# Tuning a minibinder against FMN reductase

The target is FMN reductase from Pseudomonadota: MSAPHIVALGGTLRPDSSTGRLLSAALDLARARGASTSLFTGPDIAFPHYEPGPHEAVPAIGRYLDALRTADAVIVGSPGYHGTLSGMVKNALDYVEELRTHDRVYFDGMPVGLIATGAGWQGAVSTLHALRTVTHALRGWPTPMGLAINTAEPEAVAQSAAPMAIMVDQIFGFLAR

The starting design is a minibinder of 63 residues: MYTKEEYLITMKDGIIEEIEFRLFQIGSEEGAKFFIQRYKDELTDELLEYFTEEELELIKKYS

Structure prediction before any mutation:
Amino acid sequence: MSAPHIVALGGTLRPDSSTGRLLSAALDLARARGASTSLFTGPDIAFPHYEPGPHEAVPAIGRYLDALRTADAVIVGSPGYHGTLSGMVKNALDYVEELRTHDRVYFDGMPVGLIATGAGWQGAVSTLHALRTVTHALRGWPTPMGLAINTAEPEAVAQSAAPMAIMVDQIFGFLAR
Amino acid sequence: MYTKEEYLITMKDGIIEEIEFRLFQIGSEEGAKFFIQRYKDELTDELLEYFTEEELELIKKYS
Repeated sequence: MSAPHIVALGGTLRPDSSTGRLLSAALDLARARGASTSLFTGPDIAFPHYEPGPHEAVPAIGRYLDALRTADAVIVGSPGYHGTLSGMVKNALDYVEELRTHDRVYFDGMPVGLIATGAGWQGAVSTLHALRTVTHALRGWPTPMGLAINTAEPEAVAQSAAPMAIMVDQIFGFLAR
Repeated sequence: MYTKEEYLITMKDGIIEEIEFRLFQIGSEEGAKFFIQRYKDELTDELLEYFTEEELELIKKYS
């Protein structure tokens, strides 16, 4: 059986983004399980506002879409802004429309791990719910464990290790079946 | 997430949301059964303590 390919996307443009660090940590766990990984954070997904059409002139979009075409699972991480995922992450997810003609349309049949961060528990949870909704629209299967991380808490990132391990286990459990 | 209880409640909510999505938005009983089968090992006695009676009946009906 070939090693699965896990793609993570999200984060912010800020260099100290907790969301980006959480995505990187999740991929470290995936690699420890033998997966190959690709990470698309902040600058990697700072794409133009999505419009249908050719994107060959923007190589970063091509690399992103090619990685998604070969992905066996996806992990999406977003800060919560105004009760939902960030505009930047949503825009990156809108580009998945370019996979409408791929053999595996969008995220169809794929497990999707979800990480939401927020300055406050309610914001993190509402953002996790929004990410699940987008995942459903893209035909993905959100793992039962999603992360809602309250960054107002001093130990929130460190305390995410246990639920993150569960989320990653659920991705691999899905893929093994 | 801070405590084991908090992430077990979060995981229970995620399970129920997915089952309800498959049943009531997609209209697929097979989709709900598939999801439960894929994650049946996660439905530990400890986790099930956080389900309401109605939620437990939903799991049972589509197991």

All structures and effects described here are predictions from a structural model, plausible but untested by experiment.

## G14I and F21M

What happens when the binder's first helix takes G14I and F21M together? The pair is predicted to diminish binding. One substitution adds a branched side chain and the other removes a ring, but neither design docks reliably, so contacts cannot explain the result. The start remains the baseline, the best design so far, on which each step builds.

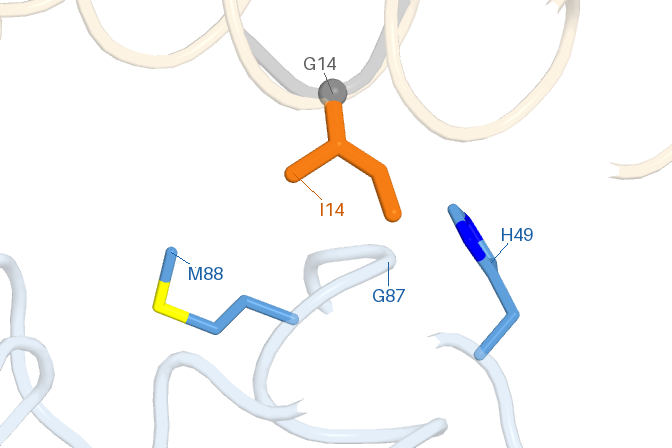
G14I near target His49, Gly87 and Met88, with the old binder laid onto the new pose, the old side chain gray, the new one orange and target residues blue. Only one of the repeated predictions is pictured each time, with dashes for its possible hydrogen bonds; the text goes by what most predictions agree on, which may be fewer bonds.

## M1H and Y2K

How does the binder respond to M1H and Y2K in its opening loop? Predicted binding diminishes. The loop becomes more polar, but with no dependable placement before or after, no interaction can be blamed. Both substitutions are dropped.

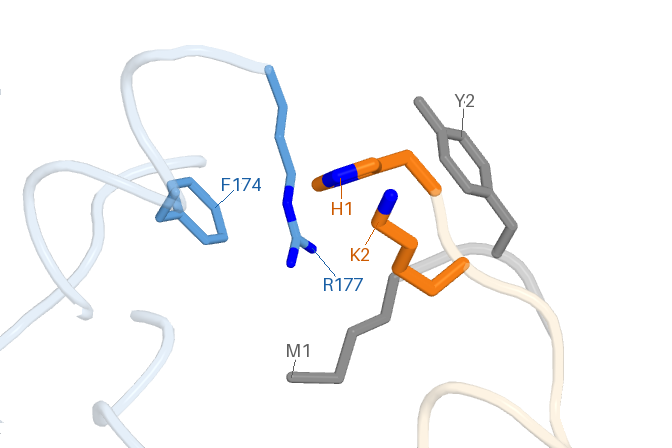
M1H and Y2K near target Phe174 and Arg177, with the old binder laid onto the new pose.

## M11K

What about M11K, which puts a positive charge on the first helix? It is predicted to diminish binding. Lysine is costlier to bury than methionine, though the docking is still too uncertain to show whether that matters here. Met11 stays.

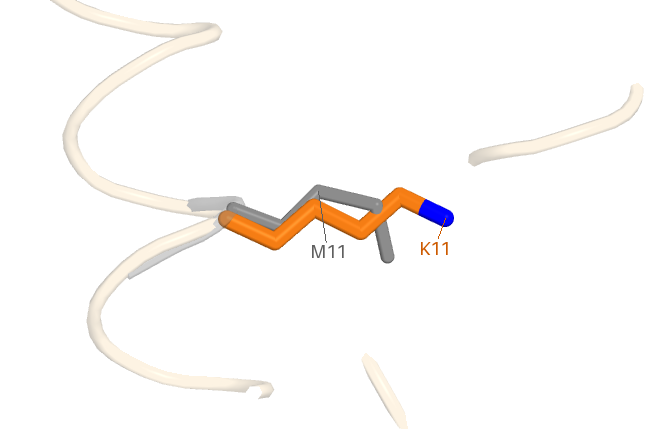
M11K, with the old binder laid onto the new pose and no target residue close enough to draw.

## Y7L

What does Y7L, a turn earlier on the same helix, do? It is predicted to boost binding, and the binder now settles into a well-defined position. Its Leu7 rests against the target's Met145, Pro163 and Ile166. A compact, nonpolar side chain probably suits this greasy patch better than tyrosine's larger, hydroxyl-tipped ring. This variant becomes the baseline.

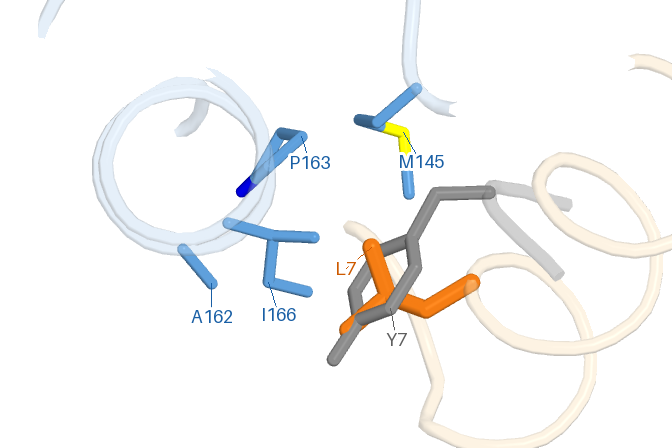
Y7L among target Met145, Ala162, Pro163 and Ile166.

## Y39M

On the second helix, what follows from Y39M? The model predicts a boost in binding. The binder's Tyr39 lies against target Pro144, Gln170 and Phe174, while Met39 keeps the nonpolar proline and phenylalanine.

Elsewhere, binder Glu18, Lys40 and Glu42 gain contact with target Pro142, Arg177 and Gln170, respectively. Binder Tyr2 loses its hydrogen bond to the backbone of target Ala148, and Leu7 leaves target Met145. The benefit may therefore reflect how the whole binder sits in this sequence context. Met39 is carried forward.

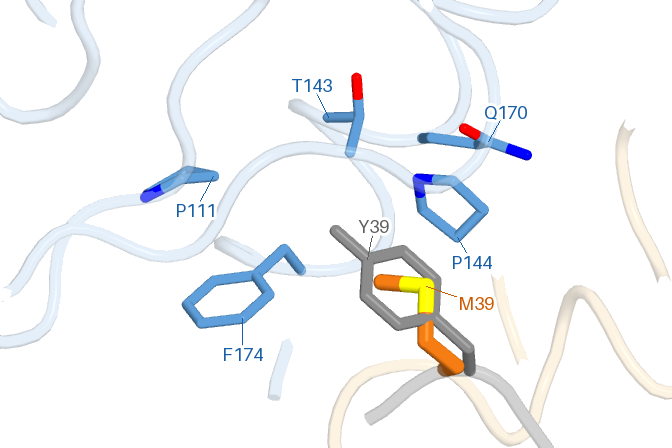
Y39M beside target Pro111, Thr143, Pro144, Gln170 and Phe174.

## E18S

What if E18S shortens an acidic side chain on the first helix? Binding is predicted to diminish. Binder Glu18 forms a salt bridge with target Arg132, hydrogen-bonds to His136, and leans on His136 and Pro142. Ser18 keeps the hydrogen bond and meets target Trp141, but gives up the salt bridge.

Binder Tyr2 regains its bond, and Leu7 and Met11 reach target Met145, while Met11 loses target Ile166 and binder Phe35 loses target Pro144. In this background the losses apparently outweigh the gains, and the baseline keeps Glu18.

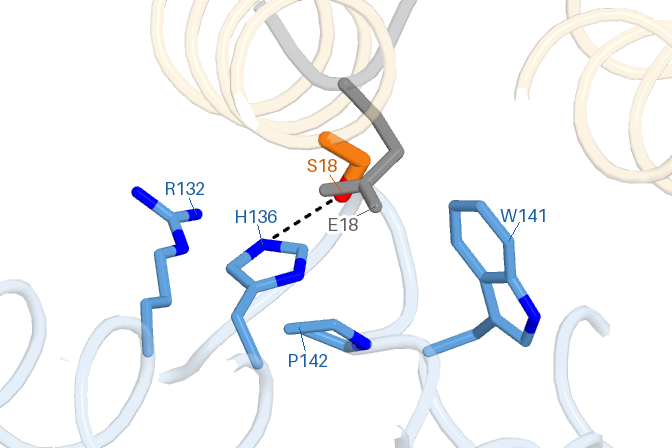
E18S near target Arg132, His136, Trp141 and Pro142.

## F21D

How does F21D, exchanging a ring on the first helix for a carboxylate, fare? It is predicted to diminish binding sharply. Binder Phe21 lies against target His136, whereas the variant cannot be placed reliably. A small polar side chain probably cannot replace that broad aromatic surface, so Phe21 stays.

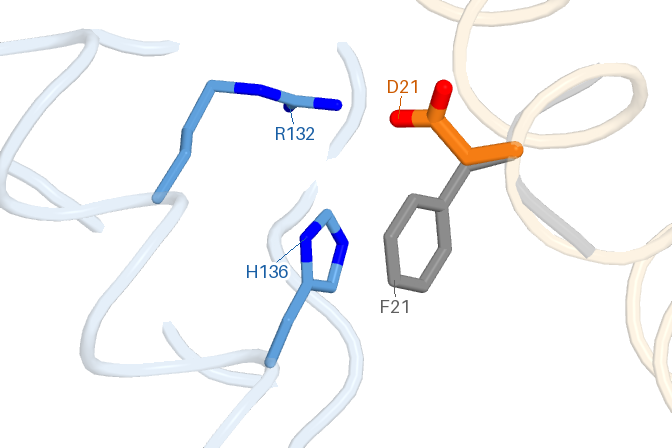
F21D laid onto the earlier pose, beside target Arg132 and His136.

## E18Q and R38M

What comes of removing a charge from each helix with E18Q and R38M? Predicted binding diminishes greatly. In the baseline, binder Glu18 pairs with target Arg132, and binder Arg38 hydrogen-bonds to the backbone of target Phe174 while lying along Phe174 and Arg177. Glutamine cannot form the salt bridge, nor methionine donate that hydrogen bond. The docking becomes uncertain, either substitution could be responsible, and neither is kept.

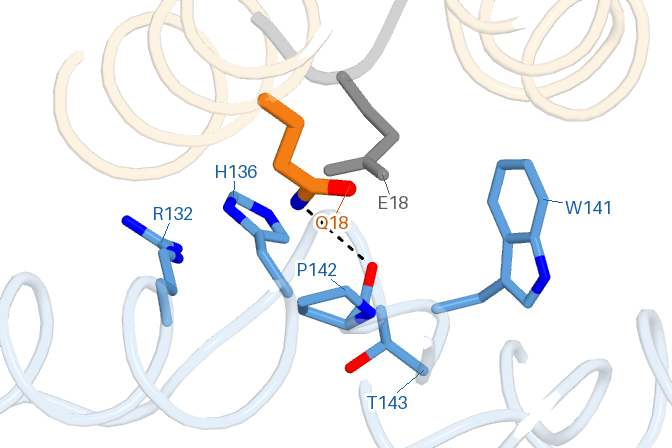
E18Q near target Arg132, His136, Trp141, Pro142 and Thr143.

## K40Y

Which way does K40Y on the second helix move things? It is predicted to diminish binding by a wide margin. Binder Lys40 touches target Arg177, bringing two positive charges close together. Removing one might seem helpful, yet the tyrosine variant has no trustworthy placement. The contacts do not explain this result, and Lys40 remains.

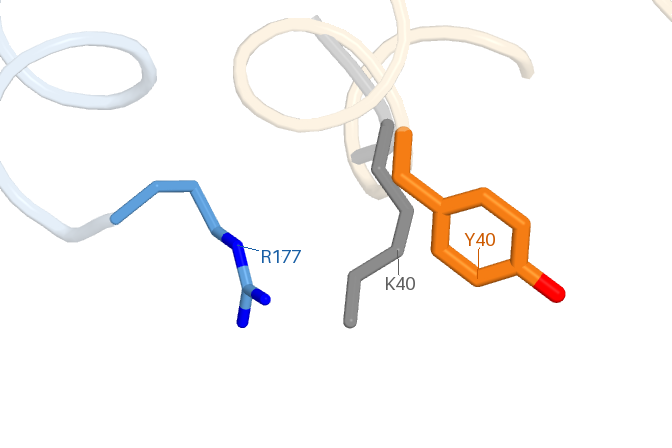
K40Y laid onto the earlier pose, next to target Arg177.

## G31Y

What happens when G31Y gives the second helix a new ring? The model predicts greatly diminished binding. Binder Gly31 only grazes target Trp141, and with tyrosine the complex is no longer well defined. Having no side chain may be what leaves room for the target's tryptophan. The baseline is unchanged.

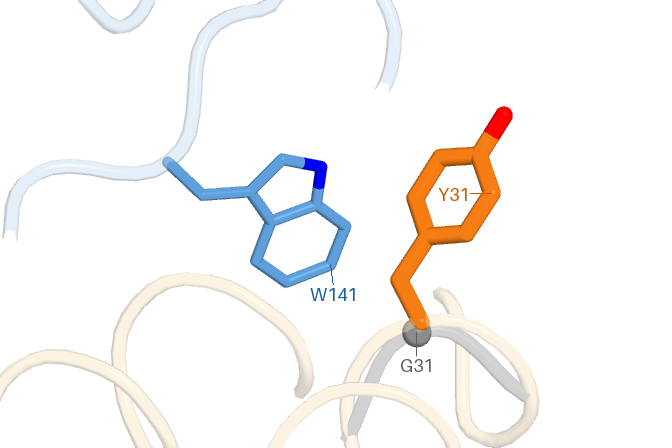
G31Y laid onto the earlier pose, beside target Trp141.

## E42S

And E42S, further along the second helix? This step is predicted to boost binding. Binder Glu42 rests on target Gln170, which Ser42 merely brushes, so added contact is not the explanation. One possibility is that removing a negative charge eases repulsion from the target's neighbouring Asp169. Ser42 joins Leu7 and Met39 in the baseline.

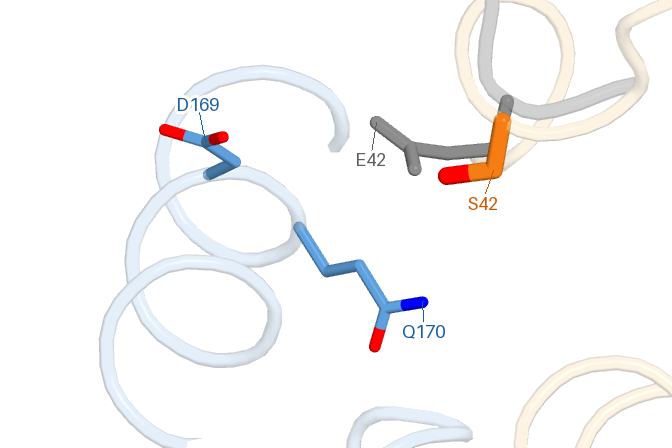
E42S near target Asp169 and Gln170.

## Q37N and M39Y

What do Q37N and M39Y, both on the second helix, do together? They are predicted to diminish binding severely. Binder Gln37 has only glancing contact with target Arg177, while Met39 sits against target Pro144 and Phe174. The variant's placement is unreliable, so the contacts offer no explanation, and this step cannot separate the substitutions. Both are set aside.

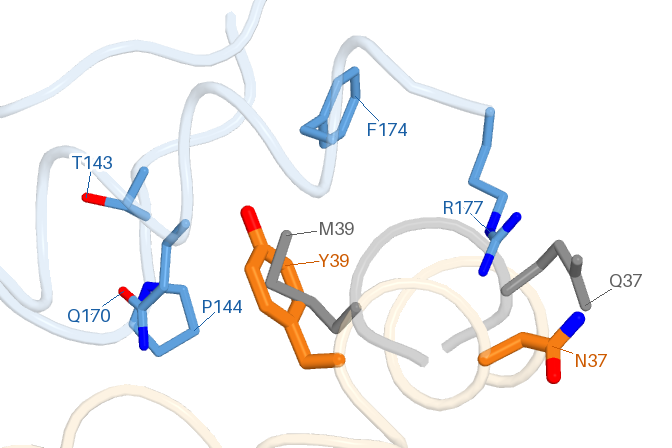
M39Y and Q37N with target Thr143, Pro144, Gln170, Phe174 and Arg177.

## F21S

How does a small, neutral side chain do, as in F21S? Predicted binding diminishes steeply. The binder's ring is gone from beside target His136, and no clear docking remains. Since serine and aspartate both fare badly, loss of the ring is a likelier cause than charge alone. Phe21 is retained.

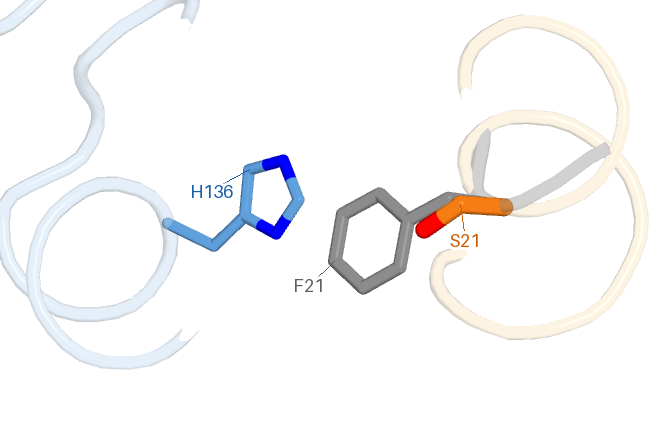
F21S laid onto the earlier pose, beside target His136.

## S42D

What is the effect of a short acidic residue, S42D? It is predicted to diminish binding. Binder Ser42 and Asp42 both just skim target Gln170, so their contacts do not distinguish them. Serine now outranks both acids, which supports the inference that negative charge is unwelcome here. Ser42 stays.

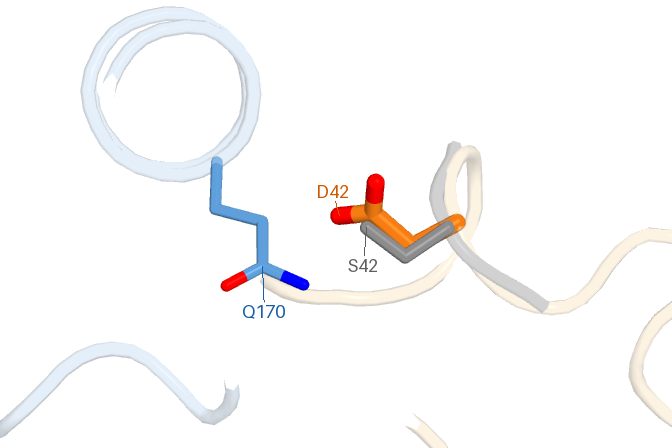
S42D next to target Gln170.

## G31N

What about G31N, with a modest polar side chain? Binding is predicted to diminish greatly. Where binder Gly31 sits just within reach of target Trp141, asparagine leaves the complex without a dependable arrangement. Two quite different side chains give the same outcome, suggesting a shortage of space. The baseline keeps glycine.

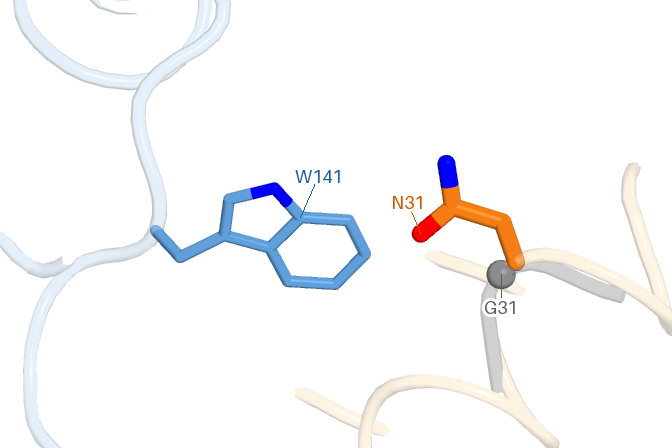
G31N laid onto the earlier pose, near target Trp141.

## E18S and M39Y

What happens when E18S and M39Y come together? The pair is predicted to boost binding. Binder Ser18 gives up glutamate's salt bridge to target Arg132 and its packing against His136 and Pro142, but still hydrogen-bonds to His136. Binder Tyr39 keeps methionine's partners, target Pro144 and Phe174, and adds Trp141, Pro142, Thr143 and Gln170. It also hydrogen-bonds to the backbone of Trp141 and Thr143.

Elsewhere, binder Tyr2 regains its bond to target Ala148, Leu7 returns to target Met145, and binder Glu17 settles against target Arg132, although Met11 loses target Ile166.

E18S alone ranks below its baseline, and Tyr39 ranks below methionine when Glu18 is present, so the positions appear coupled. Perhaps the smaller serine frees room near target Pro142 for tyrosine to reach the loop's backbone. Both substitutions enter the baseline.

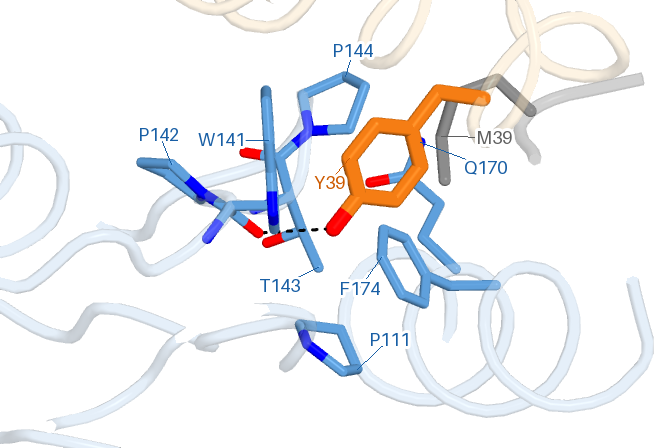
M39Y among target Pro111, Trp141, Pro142, Thr143, Pro144, Gln170 and Phe174.

## Y2I and G14Y

Where do Y2I in the opening loop and G14Y on the first helix lead? They are predicted to diminish binding drastically, and the docking becomes doubtful. Binder Tyr2 hydrogen-bonds to the backbone of target Ala148 and rests on Pro163, while binder Gly14 lightly touches target Arg132 and Pro144. Isoleucine lacks the hydroxyl, and a ring at position 14 may crowd the interface. Either could account for the result, and neither is kept.

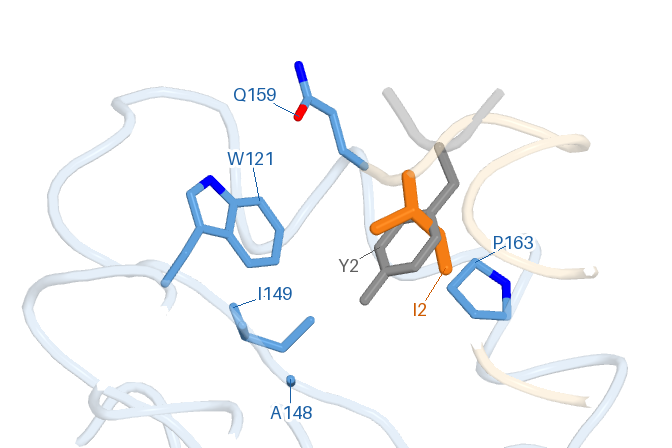
Y2I laid onto the earlier pose, with target Trp121, Ala148, Ile149, Gln159 and Pro163.

## R22T and R38W

What if R22T and R38W replace an arginine on each helix? Modelled binding diminishes sharply. Binder Arg22 hydrogen-bonds to target His136 and the backbone of Gly140, and lies along His136 and Trp141. Binder Arg38 bonds to the backbone of target Phe174 and touches Phe174 and Arg177.

The variant has no convincing placement. Short threonine and rigid tryptophan probably cannot match arginine's flexible reach, though their separate effects are unknown. Both arginines stay.

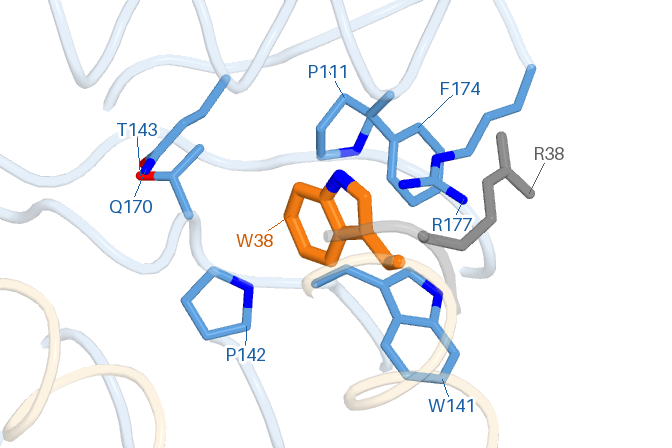
R38W with target Pro111, Trp141, Pro142, Thr143, Gln170, Phe174 and Arg177.

## M11Y

How does the first helix take M11Y? The substitution is predicted to diminish binding greatly. Binder Met11 rests on target Met145. Tyr11 keeps that contact, adds target Pro144 and hydrogen-bonds to Gln170. However, binder Leu7 loses target Ile166, and binder Thr10 loses target Met145. The rigid ring may gain its contacts at its neighbours' expense, although these changes do not clearly explain so large a drop. Met11 is kept.

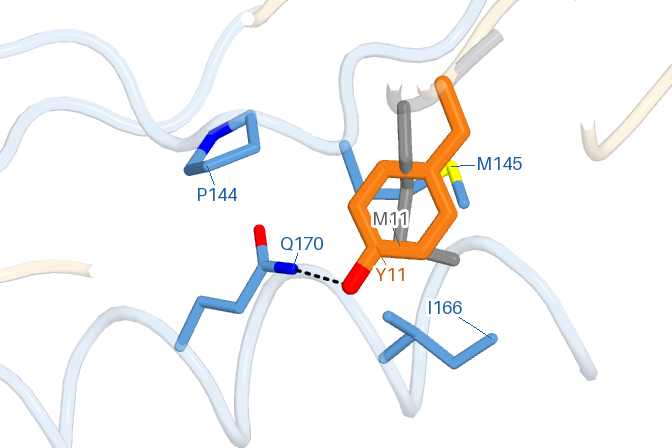
M11Y beside target Pro144, Met145, Ile166 and Gln170.

## The design with Y7L, E18S and E42S

The best design in the series carries Y7L, E18S and E42S, with position 39 back at its starting tyrosine. It is predicted to bind far better than the start, through a confidently modelled interface.

Its sequence is: MYTKEELLITMKDGIIESIEFRLFQIGSEEGAKFFIQRYKDSLTDELLEYFTEEELELIKKYS

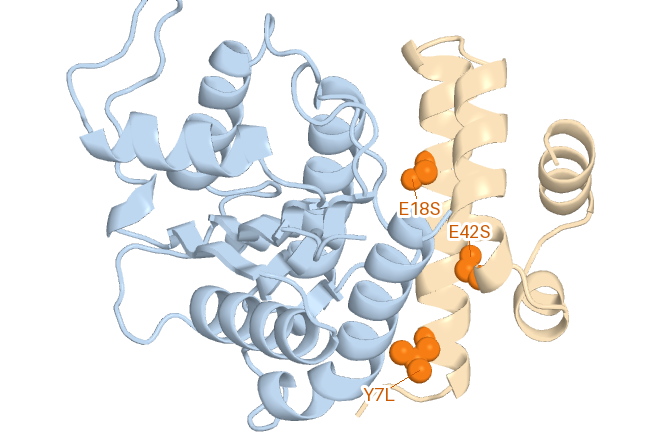
The whole final complex, with the target pale blue, the binder pale orange and the side chains that differ from the start as orange spheres.

What, then, does this target want from a binder? The predictions favor nonpolar side chains over its patch of Met145, Pro163 and Ile166, with leucine at binder position 7 and methionine at 11. Beside them, binder Tyr2 reaches the backbone of target Ala148. Along the target's loop from Trp141 to Pro144, the best model places the binder's Ile15, Phe34, Phe35 and Tyr39. Tyrosine at 39 is favored with a small serine at 18, whereas methionine is preferred alongside Glu18.

At target His136, the predictions favor the ring of binder Phe21. The binder's Arg22 and Arg38 supply long hydrogen-bond donors to the target's backbone, although each is replaced only as part of a pair. Binder Glu17 and Asp41 add modelled salt bridges to target Arg132 and Arg177, respectively, which no step tests.

The predictions argue against adding a side chain at binder position 31, placing a small polar residue at 21 or an acid at 42, and using tyrosine at 7, 11 or 40. They also favor judging each substitution with its neighbours, since a side chain can gain contacts while the design as a whole loses ground.